# A minibinder against a Gfo/Idh/MocA family oxidoreductase

Target sequence: MTDTLRFGIVGTGWIARVIAQGLVDAKNCALVGVASRSISRAQEFGQQFGDVKGFDSWQDLIAWSGVDAIYIATPTALKEEIAVVAAQQKKHVLVDKPFY

Starting binder sequence: SLEEFRKEFESLLAQLKVAVEGDSKESKEKVVKLYEKLIDLIKRNPKETYKYVNGMSEKDYVPFTLLMIRVMRVLVSVLGKKSPPYVFRLLPPQ

Predicted starting complex, target first:
């Protein structure tokens, strides 16, 4: 069925964890990948939410054919760059708000 | 004014919350129209949007974000996964 929107998350912080749980609970959405600069952190994070692939670079997550949409939960400085690259690769993007 | 912005923004969110629950063609079309109004409101009011969204507590921001995810799913279901990507950014680049 083609209605399931497959999400990847960039970042493994508190808000990323909350959004990941929401995606798992949501109808017709799935969490399929997570990216962190640490592959072990990405894998640990993903294991909490089921069959979620860990990536050690956000670029590899975005390029992956298994993902349709990206939630960007990185520090503010990276949000624009990641959003532009994701959109250029035809991925839907949801950008987390900056926190201060 | 920020108060007028808040009232309109919250009204659109409340209507979206109801519309995303429907499975009908009419409900999906309503989601599309409401989303377009929301985007237009944001584009016309960038400073107010920044203040409002940046000022949300975590208790408000999480349900709001999950609503936007559901809205995105509906938009994609209407136009297909290969439509032009939706880039939802509440806050303009500084």
């Amino acid at each position: 069925m083609t209605d399931t929107l497959r999400f990847g998350i960039v970042g493994t912080g508190w808000i990323a964890r909350v959004i990941a749980q929401g995606l798992v609970d949501a109808k017709n959405c799935a969490l399929v990948g997570v990216a962190s600069r640490s592959i072990s952190r990405a894998q640990e994070f993903g294991q909490q939410f089921g069959d979620v692939k860990g990536f050690d670079s956000w670029q590899d997550l975005i390029a992956w054919s298994g993902v349709d949409a990206i939630y960007i939960a990185t520090p503010t400085a990276l949000k624009e760059e990641i959003a532009v690259v994701a959109a250029q690769q035809k991925k839907h993007v949801l950008v987390d708000k900056p926190f201060y | 004014s920020l108060e007028e912005f808040r009232k309109e923004f919250e009204s659109l969110l409340a209507q979206l919350k109801v519309a995303v629950e429907g499975d009908s063609k009419e409900s999906k079309e309503k989601v599309v129209k409401l989303y377009e109004k929301l985007i237009d409101l944001i584009k016309r009011n960038p400073k107010e949007t920044y203040k409002y969204v940046n000022g949300m507590s975590e208790k408000d921001y999480v349900p709001f974000t999950l609503l936007m995810i559901r809205v995105m799913r509906v938009l994609v279901s209407v136009l297909g996964k290969k439509s032009p990507p939706y880039v939802f950014r509440l806050l303009p680049p500084q």

The target is a Gfo/Idh/MocA family oxidoreductase from an unclassified Okeania, possibly just one domain of it. The site combines a helical face, running from target W14 to L23, with neighboring strands that carry L5, F7 and H92 through V95. A loop bearing D96, K97 and P98 borders it.

The 94-residue binder lays its fourth helix across this surface and pairs a short strand with target V93 and V95, while its third helix meets the loop. All structures and binding effects described here come from computation, and none has been measured. Each round makes one or two swaps in the parent, the best design up to that point.

## The fourth helix and its flanks

Round 1 makes the swap L66E in the binder's fourth helix, where the leucine rests against target G22. For the binder carrying it, predicted association is strongly disfavored relative to the parent, and no reliable bound arrangement emerges. Glycine has no side chain, so the leucine probably covers the target's helical backbone at close range, a poor setting for a charge.

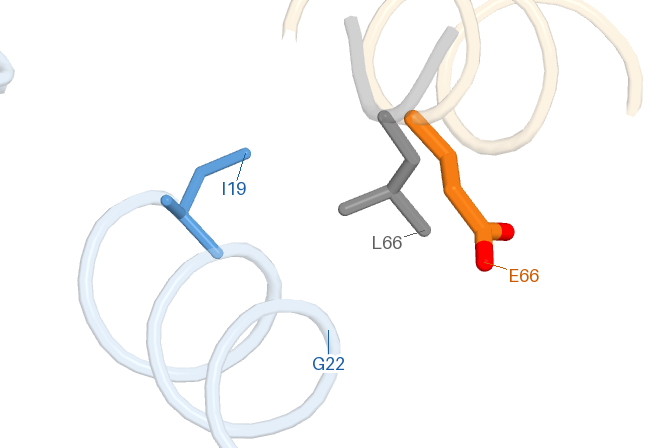
L66E near target I19 and G22, with the old side chain gray, the new one orange and target residues blue. The close-ups each come from a single predicted structure, whose polar contacts are dashed; the text counts only contacts that most of the models share.

Round 2 combines N54K and V76Q. Binder N54, in the third helix, only grazes target K97 and P98, while V76, in the fourth, sits against target L5 and H92. Were the binder to take on both, the expected result would be a large loss of binding. Its placement becomes uncertain. A polar glutamine may spoil the valine's packing, but the two effects cannot be separated.

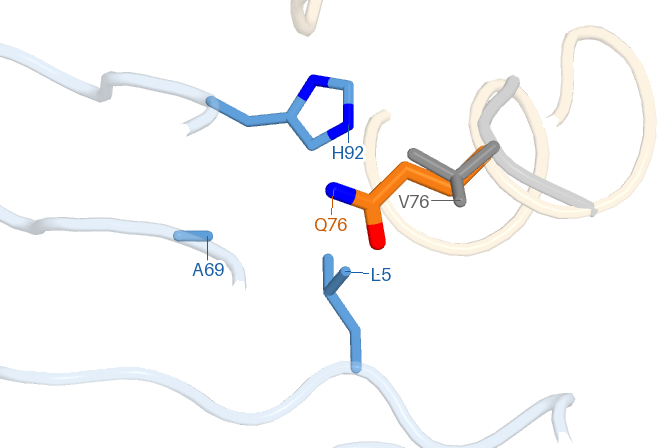
V76Q beside target L5, A69 and H92, with the variant laid onto the parent's pose.

Round 3 tries L66D, again replacing the leucine over target G22. As modelled, this is a major loss for binding, with no dependable docking. Aspartate fares like the longer glutamate, which suggests that neither acid can stand in for a nonpolar contact.

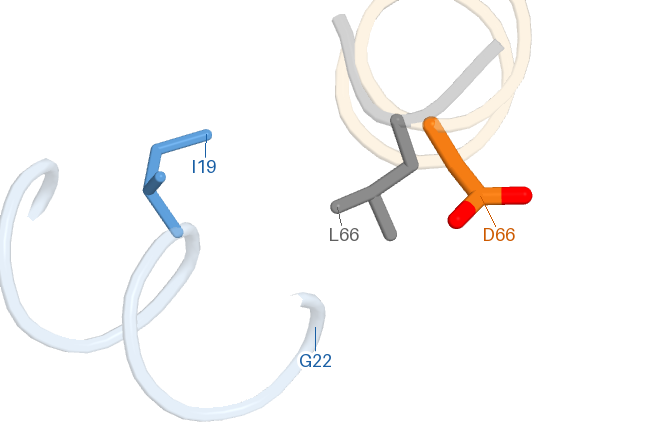
L66D near target I19 and G22.

## The loop before the binder's strand

Round 4 pairs K81T with Y86T. Binder K81 forms a salt bridge with target D68 and a hydrogen bond to the backbone of T4, but also lies near the like charge of R6. Binder Y86 leans on target H92 and hydrogen-bonds through its backbone to H92 and V93. Per the model, the pair probably leaves affinity about the same, and the parent stays. T81 has no lasting contact and T86 merely brushes target V93, so the original interactions may add little net stability.

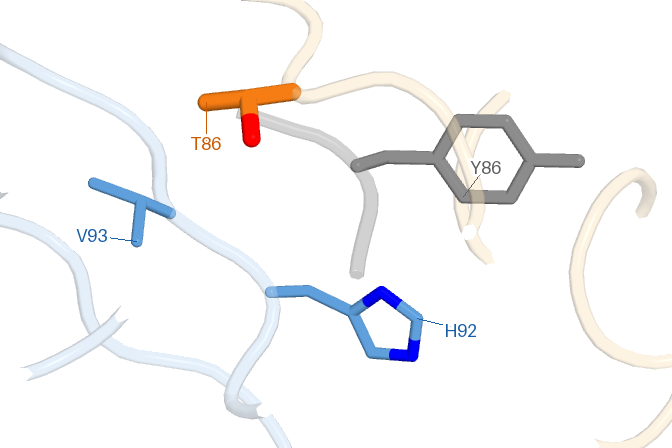
Y86T beside target H92 and V93.

Round 5 changes only the tyrosine against target H92, with Y86W. The computed association is on par with that of the parent, which is retained. Tryptophan keeps the packing and the backbone hydrogen bonds, and its larger ring apparently finds nothing more to grip.

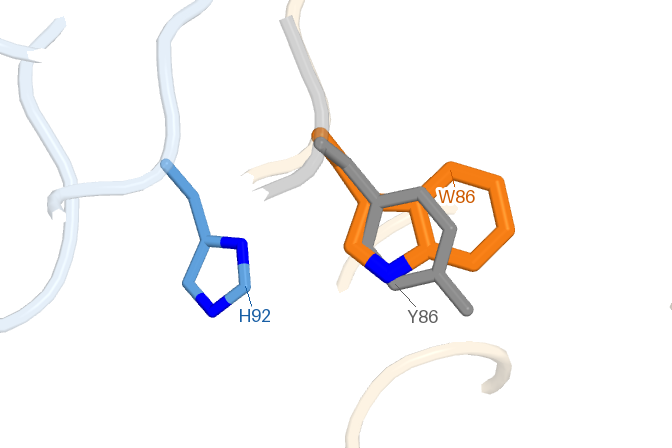
Y86W next to target H92.

## The target's sheet and the K97 loop

Round 6 introduces M72W in the fourth helix, where methionine reaches target L5, F7 and H92. Were the binder to adopt it, predicted binding would fall sharply. No well-defined complex results. A rigid double ring probably cannot fit a space occupied by a slender, flexible chain.

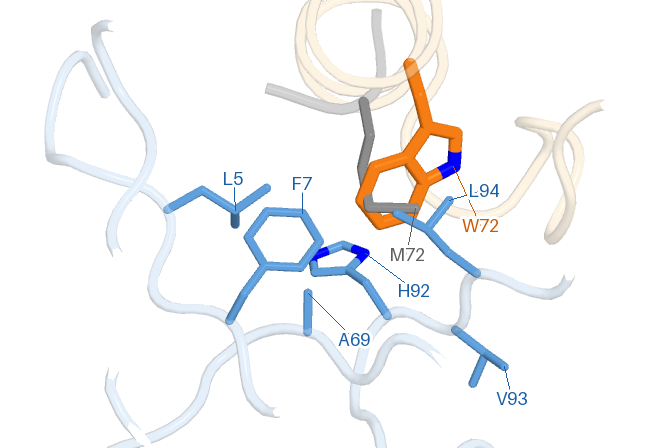
M72W among target L5, F7, A69 and H92 through L94.

Round 7 tests M72H at the same contact with target L5, F7 and H92. The prediction reads as a severe loss for binding, and the binder's position is unresolved. Histidine is smaller than tryptophan, but its polar ring seems ill suited to this largely hydrophobic patch.

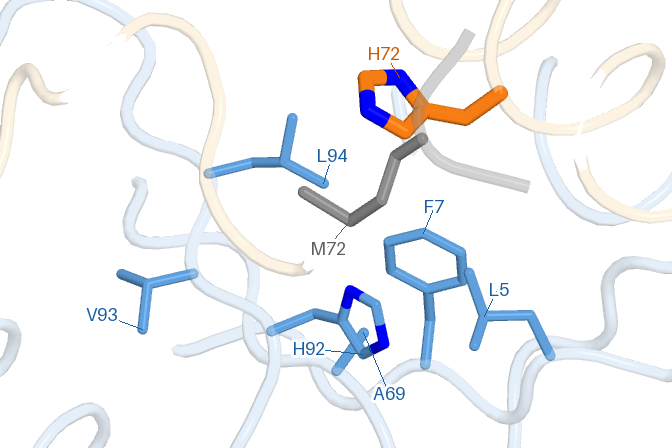
M72H among target L5, F7, A69 and H92 through L94.

Round 8 makes V53E in the third helix. The valine touches target K97 and hydrogen-bonds to it through the backbone. Per the model, affinity probably does not change, and the swap is set aside. Glutamate still touches K97, but the hydrogen bond goes, as does the contact of binder Y61 with target I15. No salt bridge appears: placing opposite charges near each other does not ensure that they pair.

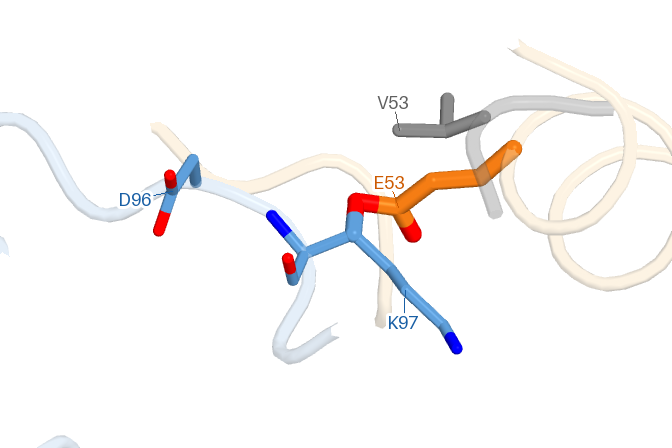
V53E near target D96 and K97.

Round 9 makes I69A in the fourth helix, where isoleucine meets target F7, L23 and L94. For this binder, predicted association is favored over the parent, and I69A is carried forward. Alanine touches only F7, yet binder L66 now reaches target I19 and binder M72 reaches target L94. The isoleucine may have propped the helix away from the surface, so that trimming it lets its neighbors settle.

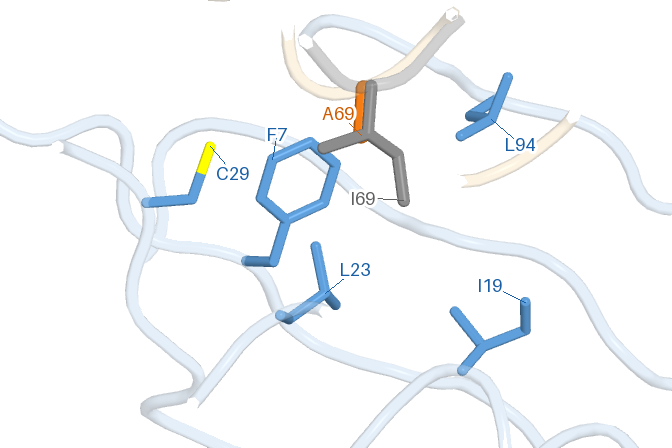
I69A amid target F7, I19, L23, C29 and L94.

## The paired strands and the adjoining helix

Round 10 places P92W in the binder's tail, where proline only skims target Y100. Were the binder to take it on, the modelled result would be a loss of binding. Tryptophan lies against target V95, K97 and P98, and binder N54 gains a backbone hydrogen bond to K97. However, binder F88 loses its backbone pairing with target V95, binder R89 leaves that same valine, and binder M72 leaves target L94. The new ring seems to win its contacts at the expense of the strand, and it is not kept.

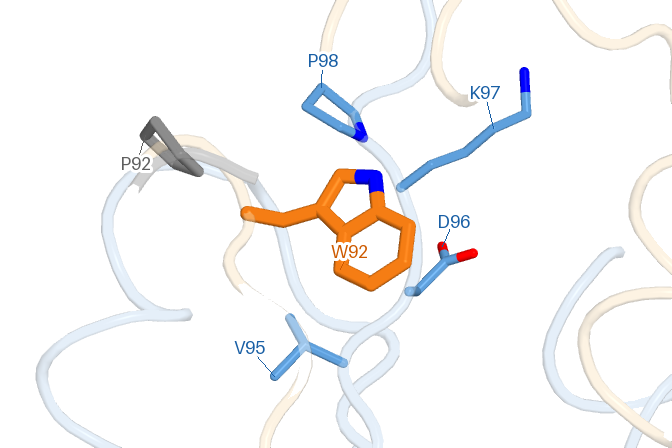
P92W beside target V95 through P98, with the parent laid onto the new pose.

Round 11 makes F88I in the binder's strand. Phenylalanine rests on target L94 while its backbone pairs with target V93 and V95. By the calculation, this is a gain for binding, and the variant becomes the parent. Isoleucine preserves those interactions. Binder M72 adds target V93, binder L90 adds target L94, and binder N54 gains a backbone hydrogen bond to target K97, although binder V53 and M56 lose contacts with that lysine. A compact side chain that favors strand geometry may let the surrounding residues fit better.

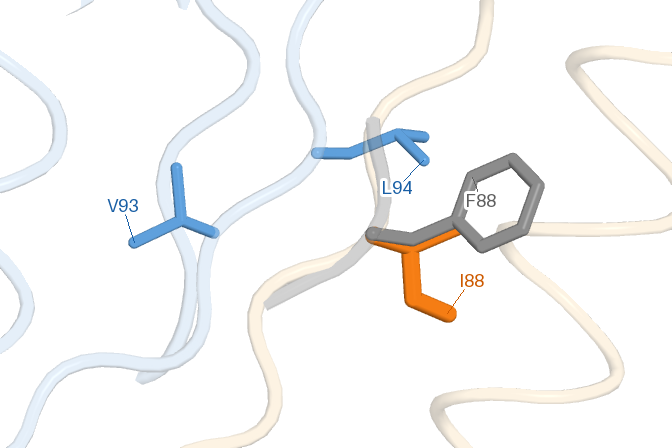
F88I against target V93 and L94.

Round 12 tries M72V, at a methionine that now spans target L5, F7, H92, V93 and L94. Per the model, the swap probably lowers affinity greatly, leaving no trustworthy pose. Valine is nonpolar but short. Taken with tryptophan and histidine, it suggests that this position needs reach and flexibility as well as hydrophobicity.

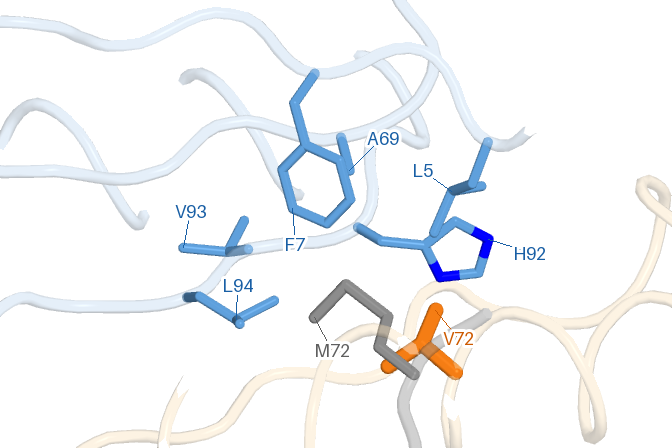
M72V among target L5, F7, A69 and H92 through L94.

Round 13 makes L66Y, where leucine now covers target I19 and G22. Predicted association is heavily disfavored relative to the parent, and the binder finds no clear seat. Tyrosine carries no charge, so the likely difficulty is a long, rigid side chain where the helices approach closely.

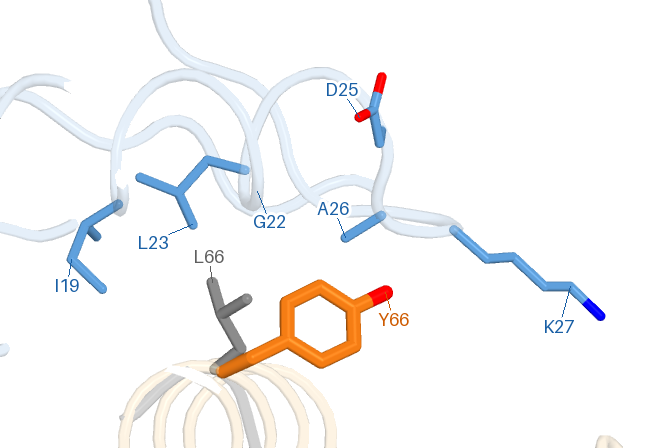
L66Y near target I19, G22, L23 and D25 through K27, with the variant laid onto the parent's pose.

Round 14 introduces Y86V just before the binder's strand. In this parent, tyrosine keeps its backbone hydrogen bonds to target H92 and V93 but no longer packs against H92. With valine in its place, the expected result is an improvement in binding, and the swap joins I69A and F88I. Valine holds those bonds and restores the packing, while binder V53 and M56 regain backbone hydrogen bonds to target K97. Its compact, nonpolar shape may suit the entry to the strand. Threonine, similarly branched but polar, brought no gain, though it was tested in an earlier parent and alongside another swap.

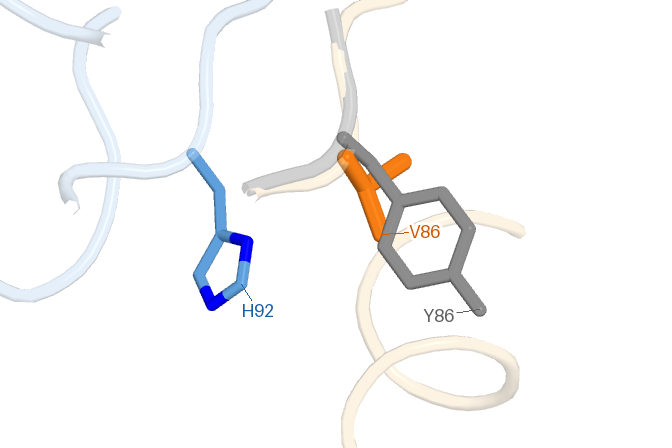
Y86V next to target H92.

Round 15 tests L66A, with the leucine now touching target I19, G22 and L23. In the prediction this is a large loss for binding, and no convincing complex forms. Alanine presumably leaves the patch uncovered. The trimming that helps at binder position 69 does not transfer one helical turn away.

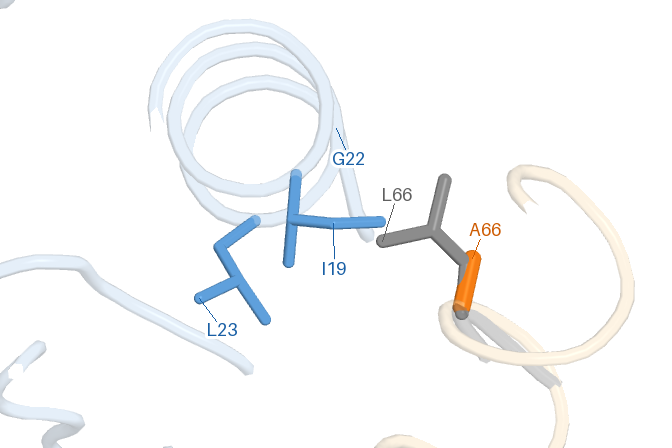
L66A near target I19, G22 and L23, with the variant laid onto the parent's pose.

## The outer loops and the strand edge

Round 16 makes D23E in a binder loop, where aspartate forms a salt bridge with target K27. Per the model, affinity is probably unaltered, so the parent stands. Glutamate keeps the bridge, which apparently tolerates either length. Binder E58 gains a hydrogen bond to target W14 and binder L90 touches target D96, without evident benefit.

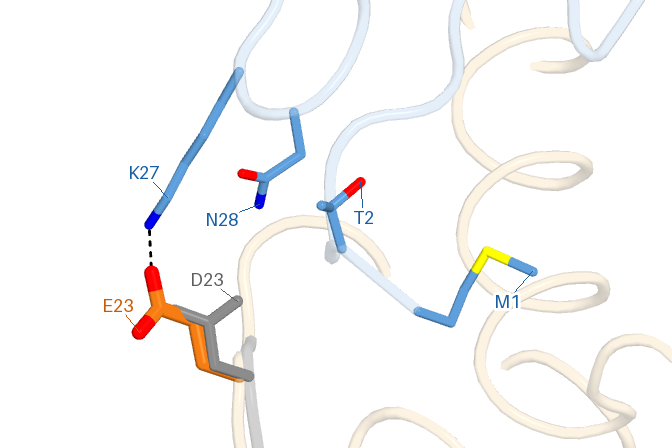
D23E near target M1, T2, K27 and N28.

Round 17 tries I88M, at the isoleucine that lies on target L94 and pairs with V93 and V95. The modelled association matches that of the parent, and isoleucine stays. Methionine makes the same contacts, which suggests that branching is not essential here and that an adaptable nonpolar chain serves too.

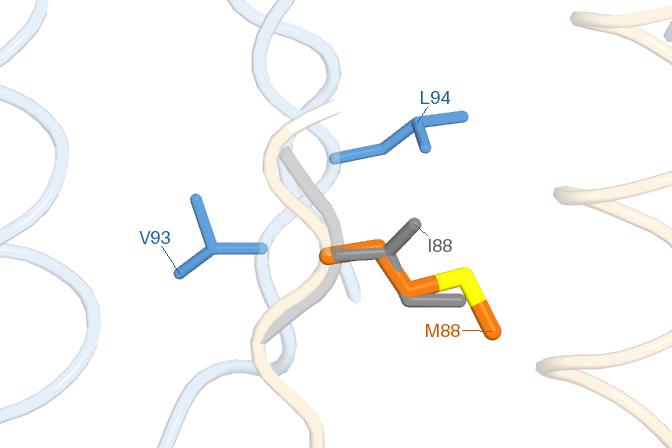
I88M against target V93 and L94.

Round 18 puts I88Y at that same contact with target V93 through V95. Were the binder to accept it, the predicted result would be a steep loss of binding. Tyrosine retains the local contacts, but binder V53 and M56 lose their hydrogen bonds to target K97, and binder V62 leaves target I19. Binder K81 again approaches target D68 and R6. As phenylalanine also trails isoleucine, an aromatic ring here may shift the binder, though the contacts do not fully explain so large an effect.

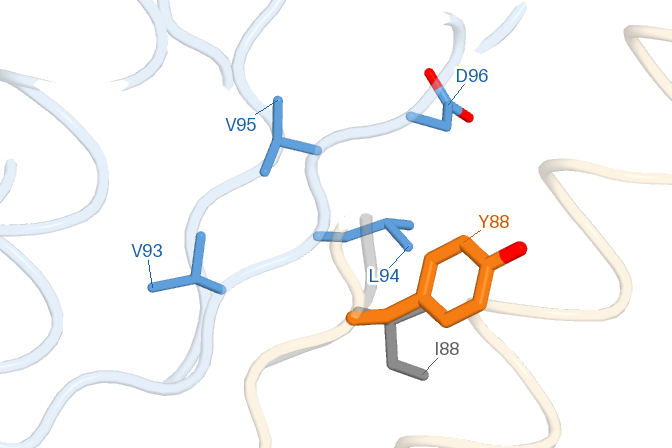
I88Y beside target V93 through D96.

Round 19 combines N54M and L91A. Binder N54 makes a backbone hydrogen bond to target K97, and L91, in the binder's tail, touches target K97 and P98. As computed, the pair is a gain for binding, and both swaps are kept. Methionine spreads over target K97, P98 and Y100, while alanine touches only K97. Binder V53 gains packing against that lysine, and the backbone hydrogen bonds to it from binder positions 53, 54 and 56 disappear. Broader nonpolar contact may outweigh those bonds, perhaps with alanine making room for methionine, but neither swap can be credited alone.

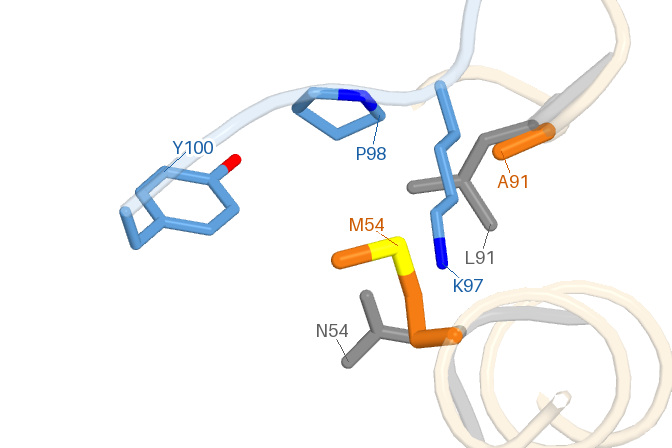
N54M and L91A around target K97, P98 and Y100.

## The whole interface

The best design carries N54M, I69A, Y86V, F88I and L91A. It is predicted to bind far better than the starting binder, with a confidently modelled interface.

Final binder sequence: SLEEFRKEFESLLAQLKVAVEGDSKESKEKVVKLYEKLIDLIKRNPKETYKYVMGMSEKDYVPFTLLMARVMRVLVSVLGKKSPPVVIRLAPPQ

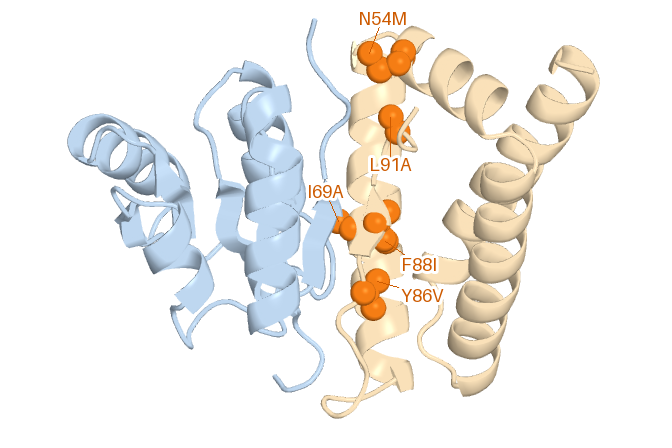
The final complex, with the target pale blue, the binder pale orange and side chains that differ from the start as orange spheres.

The predictions favor a closely fitted hydrophobic helix, with binder L66 over target I19, G22 and L23, and binder M72 reaching the sheet around target L5, F7 and L94. Acids, tyrosine and alanine at 66 are strongly disfavored, as are tryptophan, histidine and valine at 72. Between these anchors, binder position 69 does better with alanine than isoleucine. Keeping binder V76 nonpolar is prudent, although that evidence comes from a double swap.

Along the sheet edge, the predictions favor intact backbone pairing with target V93 and V95, valine at binder position 86, and isoleucine or methionine at 88. Aromatic rings at 88 and tryptophan at 92 are best avoided. At the target's K97 loop, they favor methionine at binder position 54 together with alanine at 91. The swaps involving charged residues at binder positions 23, 53 and 81 make little difference, and the predicted gains all come with adjustments to nonpolar fit.